# A Nanobody Meets a DUF6908 Protein: Which Side Chains Matter?

The target is a DUF6908 domain-containing protein from Flavobacteriaceae.

Target sequence: MKILNKTATNIFLRLVALAKENNGYVKLDNKKGVMPLIVEKVEQIEDYEIYSLAHYGTQNGDLMADPEMCFLLAQNDKDTIVMPYSFRNDYMGIDQIDLFIENGKIKGIRHKAVTKNVAFANTWLKNIQNQQLI

Starting nanobody, numbered sequentially along the chain: EVQLVESGGGLVQAGGSLRLSCAASGSISNFLLMRWYRQAPGKQRELVASITKKGSIKYVDSVKGRFTISRDNAENTLYLQMNSLKPEDTAVYYCWDIRDGAGLDDYWGQGTQVTVSS

Predicted complex (target, then binder):
């Protein structure tokens, strides 16, 4: 499945709303002992808004994504669709982008990798909700 | 505390170039990640480009091939070279950073206006 489940979509939309209230960039740091979350509007591609979610750490003076994911958000009158399309973890040496964009248009998608990203994001968003009390 | 001040904005015709500077009031050697953001009228702030302390660079697709980010630790300055400017690049451009030893707190400049006329 290429899109988030209903529970994860609702959590993601709450995060997007917080970013919008903060001009497209917000840092959530609501619970002691958990990683802060950065939520940001990256850009607009066709009718899709692009948001990223990231946890960061540090290693030897370097900022380390742990992880960072980008998401396509599409909304119409009937549906909201959220598709994760990238995964970066600097501790693991992973930097995958599953969406091919040329001249501001989506030209292709790596479907097999997107399915794995969806499974991770569904779990991660549930964890974020508990960690950031949203 | 080290402060960020953007400059180099202005009015330019489509197809033209501008170089933005973000001058720090002190050393940027502990800046883990620096970025340029932009905010067009009536829109959210959006990412433009990022550069890490090690020099790893990322751009959003809308500026790839046209914009170049760089940092100069000796001059304590972040740059954005903007070529082949389009009217849709019209925005206030903001400098931003995260610093080592600051609990991943982010810091913002006040912005510089770029206006691209057709």
């Amino acid at each position: 499945m290429k899109i988030l489940n209903k529970t994860a979509t609702n959590i993601f939309l709450r995060l997007v709303a917080l970013a919008k209230e903060n001009n497209g960039y917000v840092k959530l740091d609501n619970k002691k002992g958990v990683m802060p979350l950065i939520v940001e509007k990256v850009e607009q591609i066709e009718d899709y808004e692009i948001y990223s979610l990231a946890h960061y750490g540090t290693q030897n003076g370097d900022l380390m994504a742990d992880p960072e994911m980008c998401f396509l958000l599409a909304q119409n009158d009937k549906d909201t669709i959220v598709m994760p399309y990238s995964f970066r973890n600097d501790y693991m040496g992973i930097d995958q982008i599953d969406l091919f964009i040329e001249n501001g248009k989506i030209k292709g998608i790596r479907h097999k990798a997107v399915t794995k990203n969806v499974a991770f994001a569904n779990t991660w968003l549930k964890n974020i909700q508990n960690q950031q009390l949203i | 505390e080290v402060q960020l001040v953007e400059s180099g904005g202005g009015l330019v015709q489509a197809g033209g170039s501008l170089r933005l500077s973000c001058a720090a009031s002190g050393s940027i050697s502990n800046f883990l990640l620096m970025r340029w953001y932009r905010q067009a009228p009536g829109k959210q702030r959006e990412l433009v480009a990022s550069i890490t302390k090690k020099g790893s660079i990322k751009y959003v697709d809308s500026v790839k091939g046209r914009f170049t980010i760089s940092r100069d630790n000796a001059e304590n300055t972040l740059y954005l070279q903007m070529n082949s400017l389009k009217p849709e690049d019209t925005a206030v451009y903001y400098c931003w950073d995260i610093r080592d030893g600051a609990g991943l707190d982010d810091y913002w400049g006040q912005g510089t206006q770029v206006t691209v006329s057709s």

Every structure and binding effect here comes from computation, not from measurement.

## 1. L33M and R35N

If I introduce L33M and R35N into the starting binder, our first parent, does binding go down?

Prediction: Yes, it is expected to drop sharply.

In the parent's CDR1 region, Leu33 rests against target Leu63 and Arg35 forms a salt bridge with target Glu40. The mutant has no reliably modelled position on the target. Short, neutral asparagine cannot keep that bridge, a plausible cause, but two simultaneous replacements leave the blame unsettled.

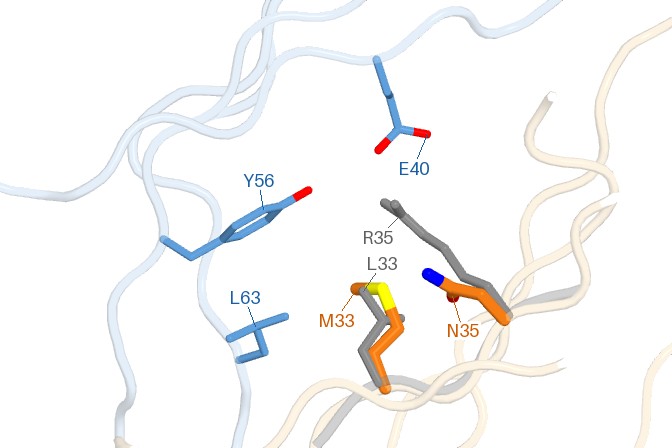
L33M and R35N are overlaid on the parent's pose, with old side chains gray, new ones orange, and target Glu40, Tyr56 and Leu63 blue. These views use one predicted model apiece and draw its polar contacts as dashes; a bond that most other predictions lack is treated as absent in the text.

## 2. R35H and L104R

What consequence do R35H and L104R have for binding?

Prediction: Modelled binding becomes far weaker.

Binder Leu104, in CDR3, nestles against target Tyr56 and Leu63 and makes a backbone hydrogen bond to target Lys27. Arginine would bring positive charge near that lysine, while histidine at 35 is short and mostly neutral. Either could explain why no dependable complex emerges.

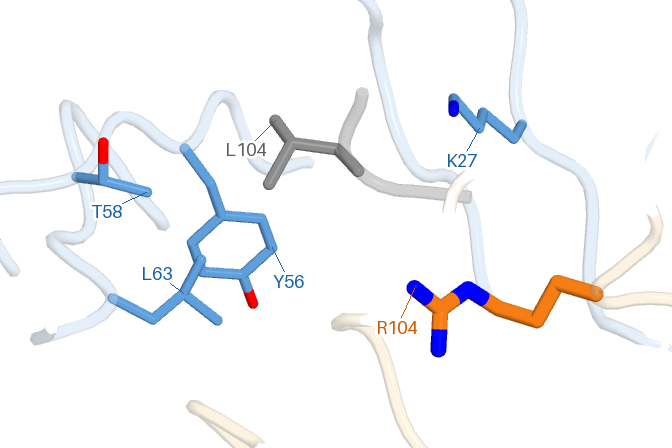
L104R is overlaid near target Lys27, Tyr56 and Leu63.

## 3. L104E

Should the L104E mutant bind worse than the parent?

Prediction: Yes, it is expected to bind far worse.

This replacement stands alone, and it is enough to leave the binding mode uncertain. Target Lys27 might attract a glutamate, but placing a charge against target Tyr56 and Leu63 probably costs more than it repays.

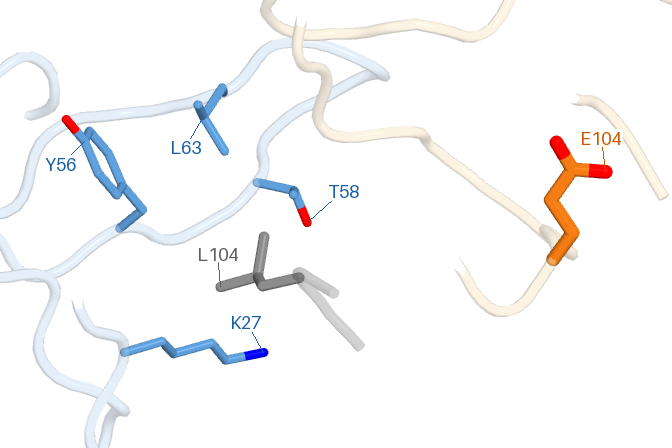
L104E is overlaid near target Lys27, Tyr56 and Leu63.

## 4. L33M

L33M would impair recognition of the target. True?

Prediction: Not true; computed recognition improves, and this mutant becomes the parent.

Binder Met33 keeps the contact with target Leu63, perhaps fitting it more comfortably with an unbranched chain. Elsewhere, binder Arg45 gains a hydrogen bond to the backbone of target Asn23. We can now infer that R35N is the likely problem in the first mutant.

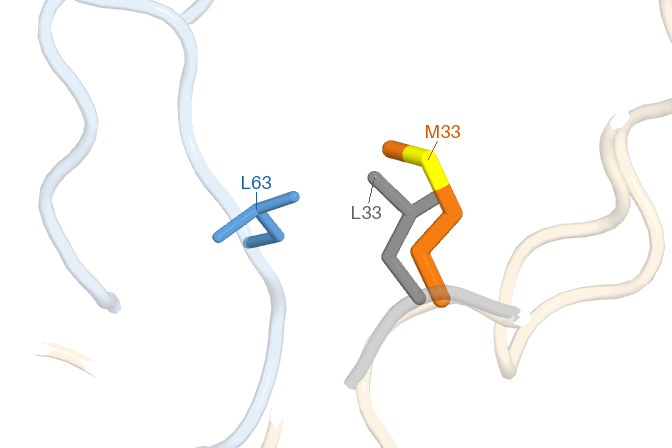
L33M is shown beside target Leu63.

## 5. K53S

Is K53S bad news for binding?

Prediction: Yes, modelled binding suffers, so Lys53 stays.

This CDR2 lysine only grazes target Gly61, whereas serine forms a hydrogen bond to that glycine's backbone. The contacts do not explain the loss, and they remind us that an added hydrogen bond guarantees nothing.

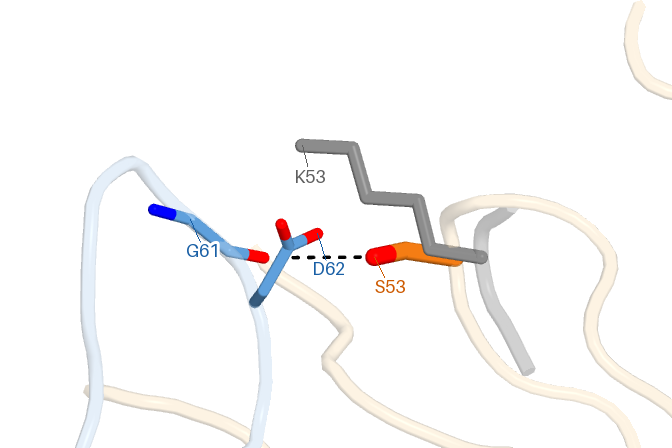
K53S is shown beside target Gly61 and Asp62.

## 6. D100L and D106V

Following D100L and D106V, how does the binder compare with its parent?

Prediction: It is expected to bind far worse.

In the parent's CDR3, Asp100 just brushes target Thr58, and Asp106 lies against target Tyr25. The mutant cannot be placed with any certainty. Trading two carboxylates for hydrophobic groups may disturb the loop, though we cannot separate their effects.

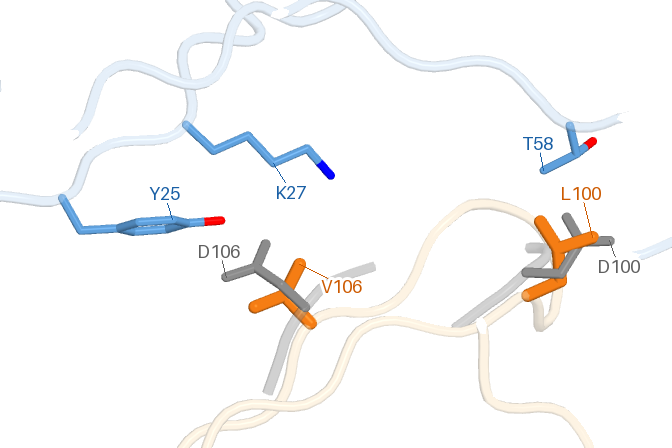
D100L and D106V are overlaid near target Tyr25, Lys27 and Thr58.

## 7. D106S

So if I introduce only D106S, does binding go down?

Prediction: Yes, computed binding falls steeply.

Serine is small and polar, yet again no trustworthy complex results. Polarity alone therefore seems insufficient beside target Tyr25. Binder Asp106 may be needed for its shape or its charge, with target Lys27 nearby.

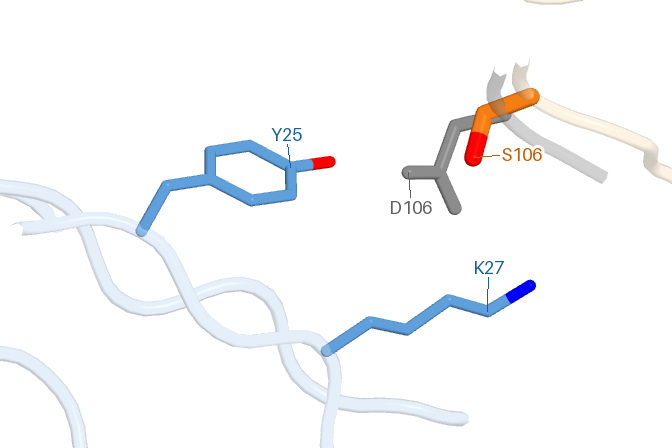
D106S is overlaid near target Tyr25 and Lys27.

## 8. L32V and G103A

What do L32V and G103A do to binding?

Prediction: Modelled binding becomes weaker.

Binder Leu32, in CDR1, contacts target Thr58, Asp62 and Leu63. The shorter valine keeps the last two but trades Thr58 for Gly61. Binder position 103 has no lasting contact before or after.

Binder Asp100 gains a hydrogen bond to target Thr58, and binder Asp105 a salt bridge to target Lys27. Poorer packing at 32 or lost glycine flexibility at 103 may outweigh these gains, but the contacts cannot settle it.

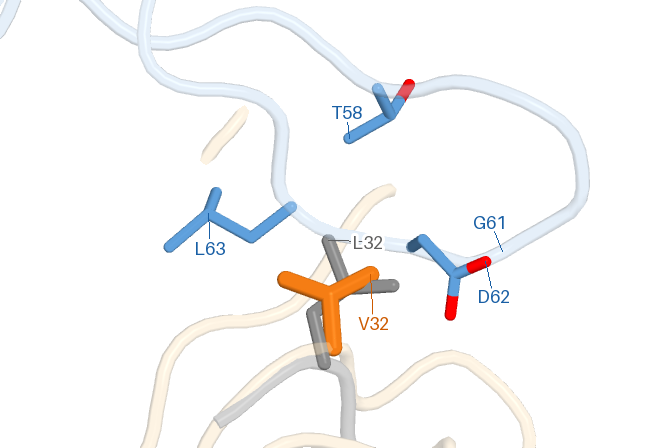
L32V is shown with target Thr58, Gly61, Asp62 and Leu63.

## 9. D100T and L104M

As we decide what to keep, should the mutant with D100T and L104M bind worse than the parent?

Prediction: Yes, it is expected to be much worse.

No clear binding mode appears. Methionine is hydrophobic, but may not reproduce leucine's branched fit against target Tyr56 and Leu63. Losing binder Asp100, near target Thr58, could also be responsible.

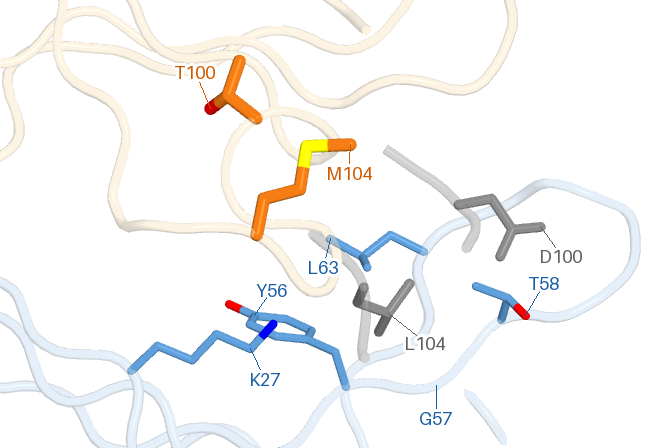
D100T and L104M are overlaid near target Lys27, Tyr56, Thr58 and Leu63.

## 10. L32F

True or false: L32F would impair recognition?

Prediction: True; computed recognition is severely impaired.

The parent's leucine fits against target Thr58, Asp62 and Leu63, while the mutant's placement is unresolved. A larger, rigid ring may be harder to accommodate along this edge of the target.

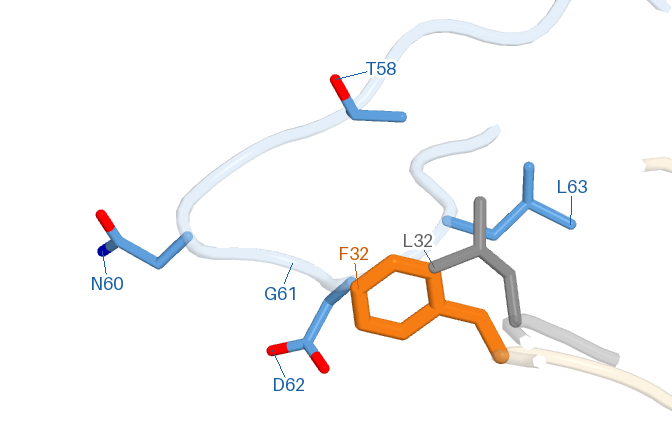
L32F is overlaid near target Thr58, Gly61, Asp62 and Leu63.

## 11. L104F and D106N

Frankly, do L104F and D106N spell trouble for binding?

Prediction: Yes, modelled binding suffers badly.

Phenylalanine adds bulk beside target Tyr56 and Leu63, and asparagine removes the charge beside target Tyr25. The mutant offers no reliable contacts to inspect. Both binder positions are sensitive when changed alone, so either replacement could do the damage.

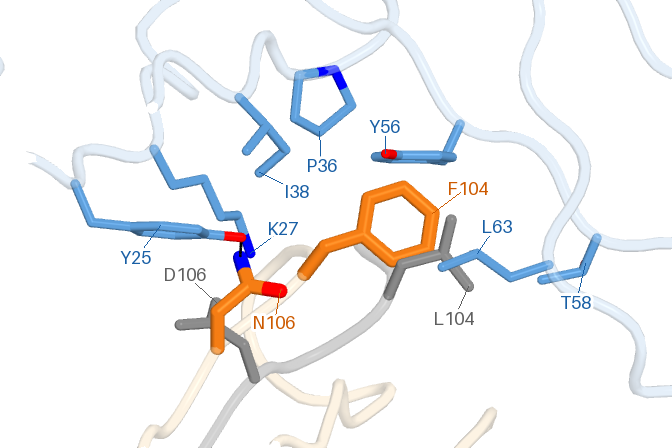
L104F and D106N are shown with target Tyr25, Lys27, Tyr56 and Leu63.

## 12. L32F and D105T

With both L32F and D105T, how does the binder compare with the parent?

Prediction: It is expected to bind worse, so the parent still carries only L33M.

This time binder Phe32 finds a place, keeping leucine's three target partners and adding Gly61. Binder position 105 only skims target Lys27, as aspartate or threonine. The loss is smaller than with L32F alone, so D105T seems to soften it, for reasons the contacts do not reveal.

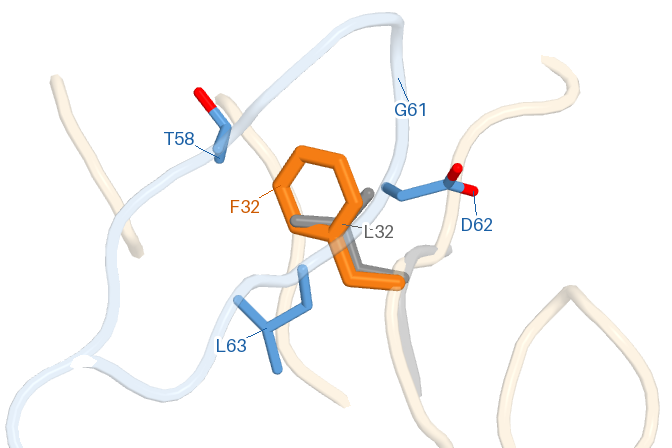
L32F is shown with target Thr58, Gly61, Asp62 and Leu63.

## 13. K53N and D100T

If I introduce K53N and D100T, does binding fall?

Prediction: Yes, computed binding drops a long way.

The parent's Lys53 and Asp100 make only glancing contact with target Gly61 and Thr58, respectively, which hardly explains why the mutant lacks a credible bound structure. Every mutant altering either position loses ground, so these residues may support loop shape or overall electrostatics.

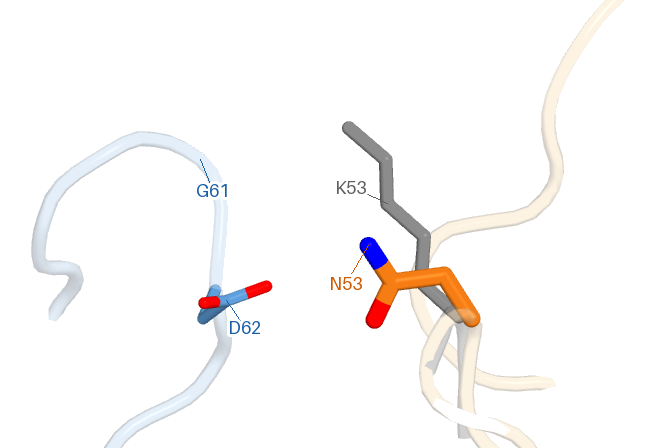
K53N is overlaid near target Gly61 and Asp62.

## 14. F31I and K58R

What is the consequence of F31I and K58R?

Prediction: Modelled binding becomes stronger, and both replacements join L33M in the new parent.

Binder Arg58, in CDR2, forms a salt bridge with target Glu68 that lysine does not, although both sit near the like charge of target Arg88. Arginine's longer reach and broad charged group plausibly allow this. Binder position 31 makes no persistent contact either way, but we cannot exclude an indirect contribution from F31I.

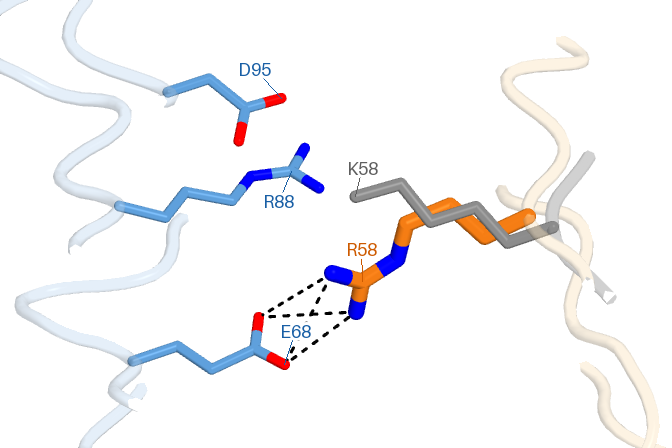
K58R is shown with target Glu68, Arg88 and Asp95.

## 15. M33I and W96L

Suppose I claim that M33I and W96L would impair recognition. Is that true?

Prediction: True; recognition is expected to deteriorate greatly.

The parent's Trp96, in CDR3, both leans on target Tyr25 and hydrogen bonds to it. Leucine has neither the broad ring nor the donor. That may be why no convincing complex forms, though a branched isoleucine at 33 could also fit poorly against target Leu63.

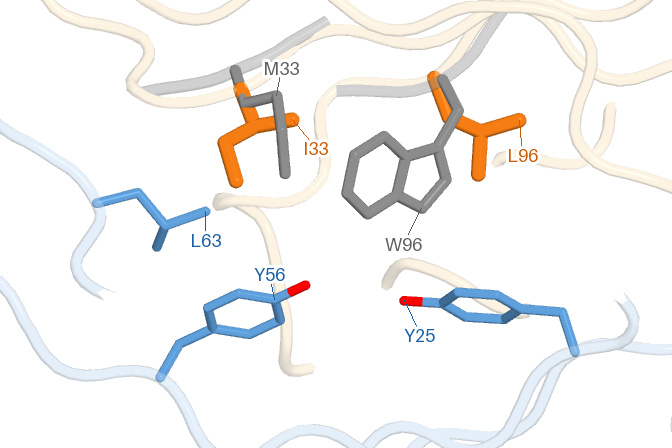
M33I and W96L are overlaid near target Tyr25, Tyr56 and Leu63.

## 16. M33A and D105E

Are M33A and D105E bad news for binding?

Prediction: No, good news: computed binding rises, and we keep both.

Binder Ala33 still touches target Leu63, and binder Glu105, like the aspartate before it, scarcely reaches target Lys27. The differences lie nearby: binder Ile98 takes over from Leu104 against target Leu63, and binder Asp106 gains contact with target Lys27. A smaller residue at 33 may let CDR3 resettle, but neither replacement is tested alone.

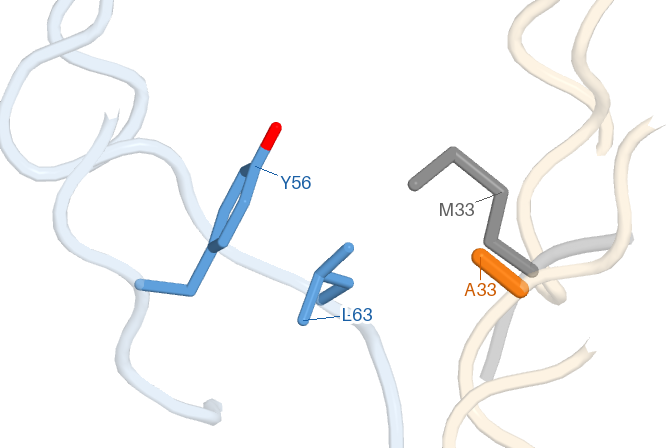
M33A is shown beside target Tyr56 and Leu63.

## What does this target want from a binder?

Mutant 16 is the best design overall, predicted to bind far better than the start, from which it differs by F31I, L33A, K58R and D105E.

Final sequence: EVQLVESGGGLVQAGGSLRLSCAASGSISNILAMRWYRQAPGKQRELVASITKKGSIRYVDSVKGRFTISRDNAENTLYLQMNSLKPEDTAVYYCWDIRDGAGLEDYWGQGTQVTVSS

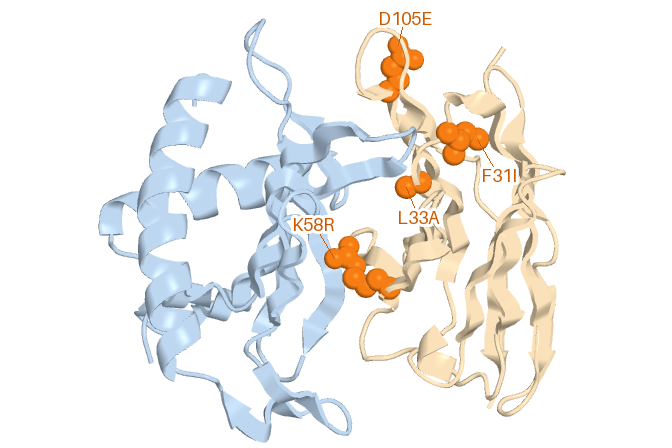
The whole final complex shows the target in pale blue, the binder in pale orange, and the side chains that differ from the start as orange spheres.

The predictions favor aliphatic side chains around target Leu63 and Tyr56. At binder position 32, leucine outperforms phenylalanine, and every mutant that replaces Leu104 fares far worse. Position 33 is more accommodating, accepting methionine or, alongside D105E, alanine, with binder Ile98 then joining the patch.

They also favor well-placed charges: binder Arg35 pairs with target Glu40, Arg58 with target Glu68, and Asp106 with target Lys27. Target Tyr25 is surrounded by that same aspartate and the binder's aromatic Tyr37, Trp96 and Trp108. The binder's framework carries much of the remaining interface, through residues 44 to 47 and 60 to 62, although no mutant tests them.

The predictions argue against removing the charge at binder position 35 or 106, putting a charge at 104, or adding bulk at 32. Shrinking Trp96 looks risky, though it is never tried alone. They also favor keeping binder Lys53 and, less certainly, Asp100, because a light contact does not mean that a residue is free to change.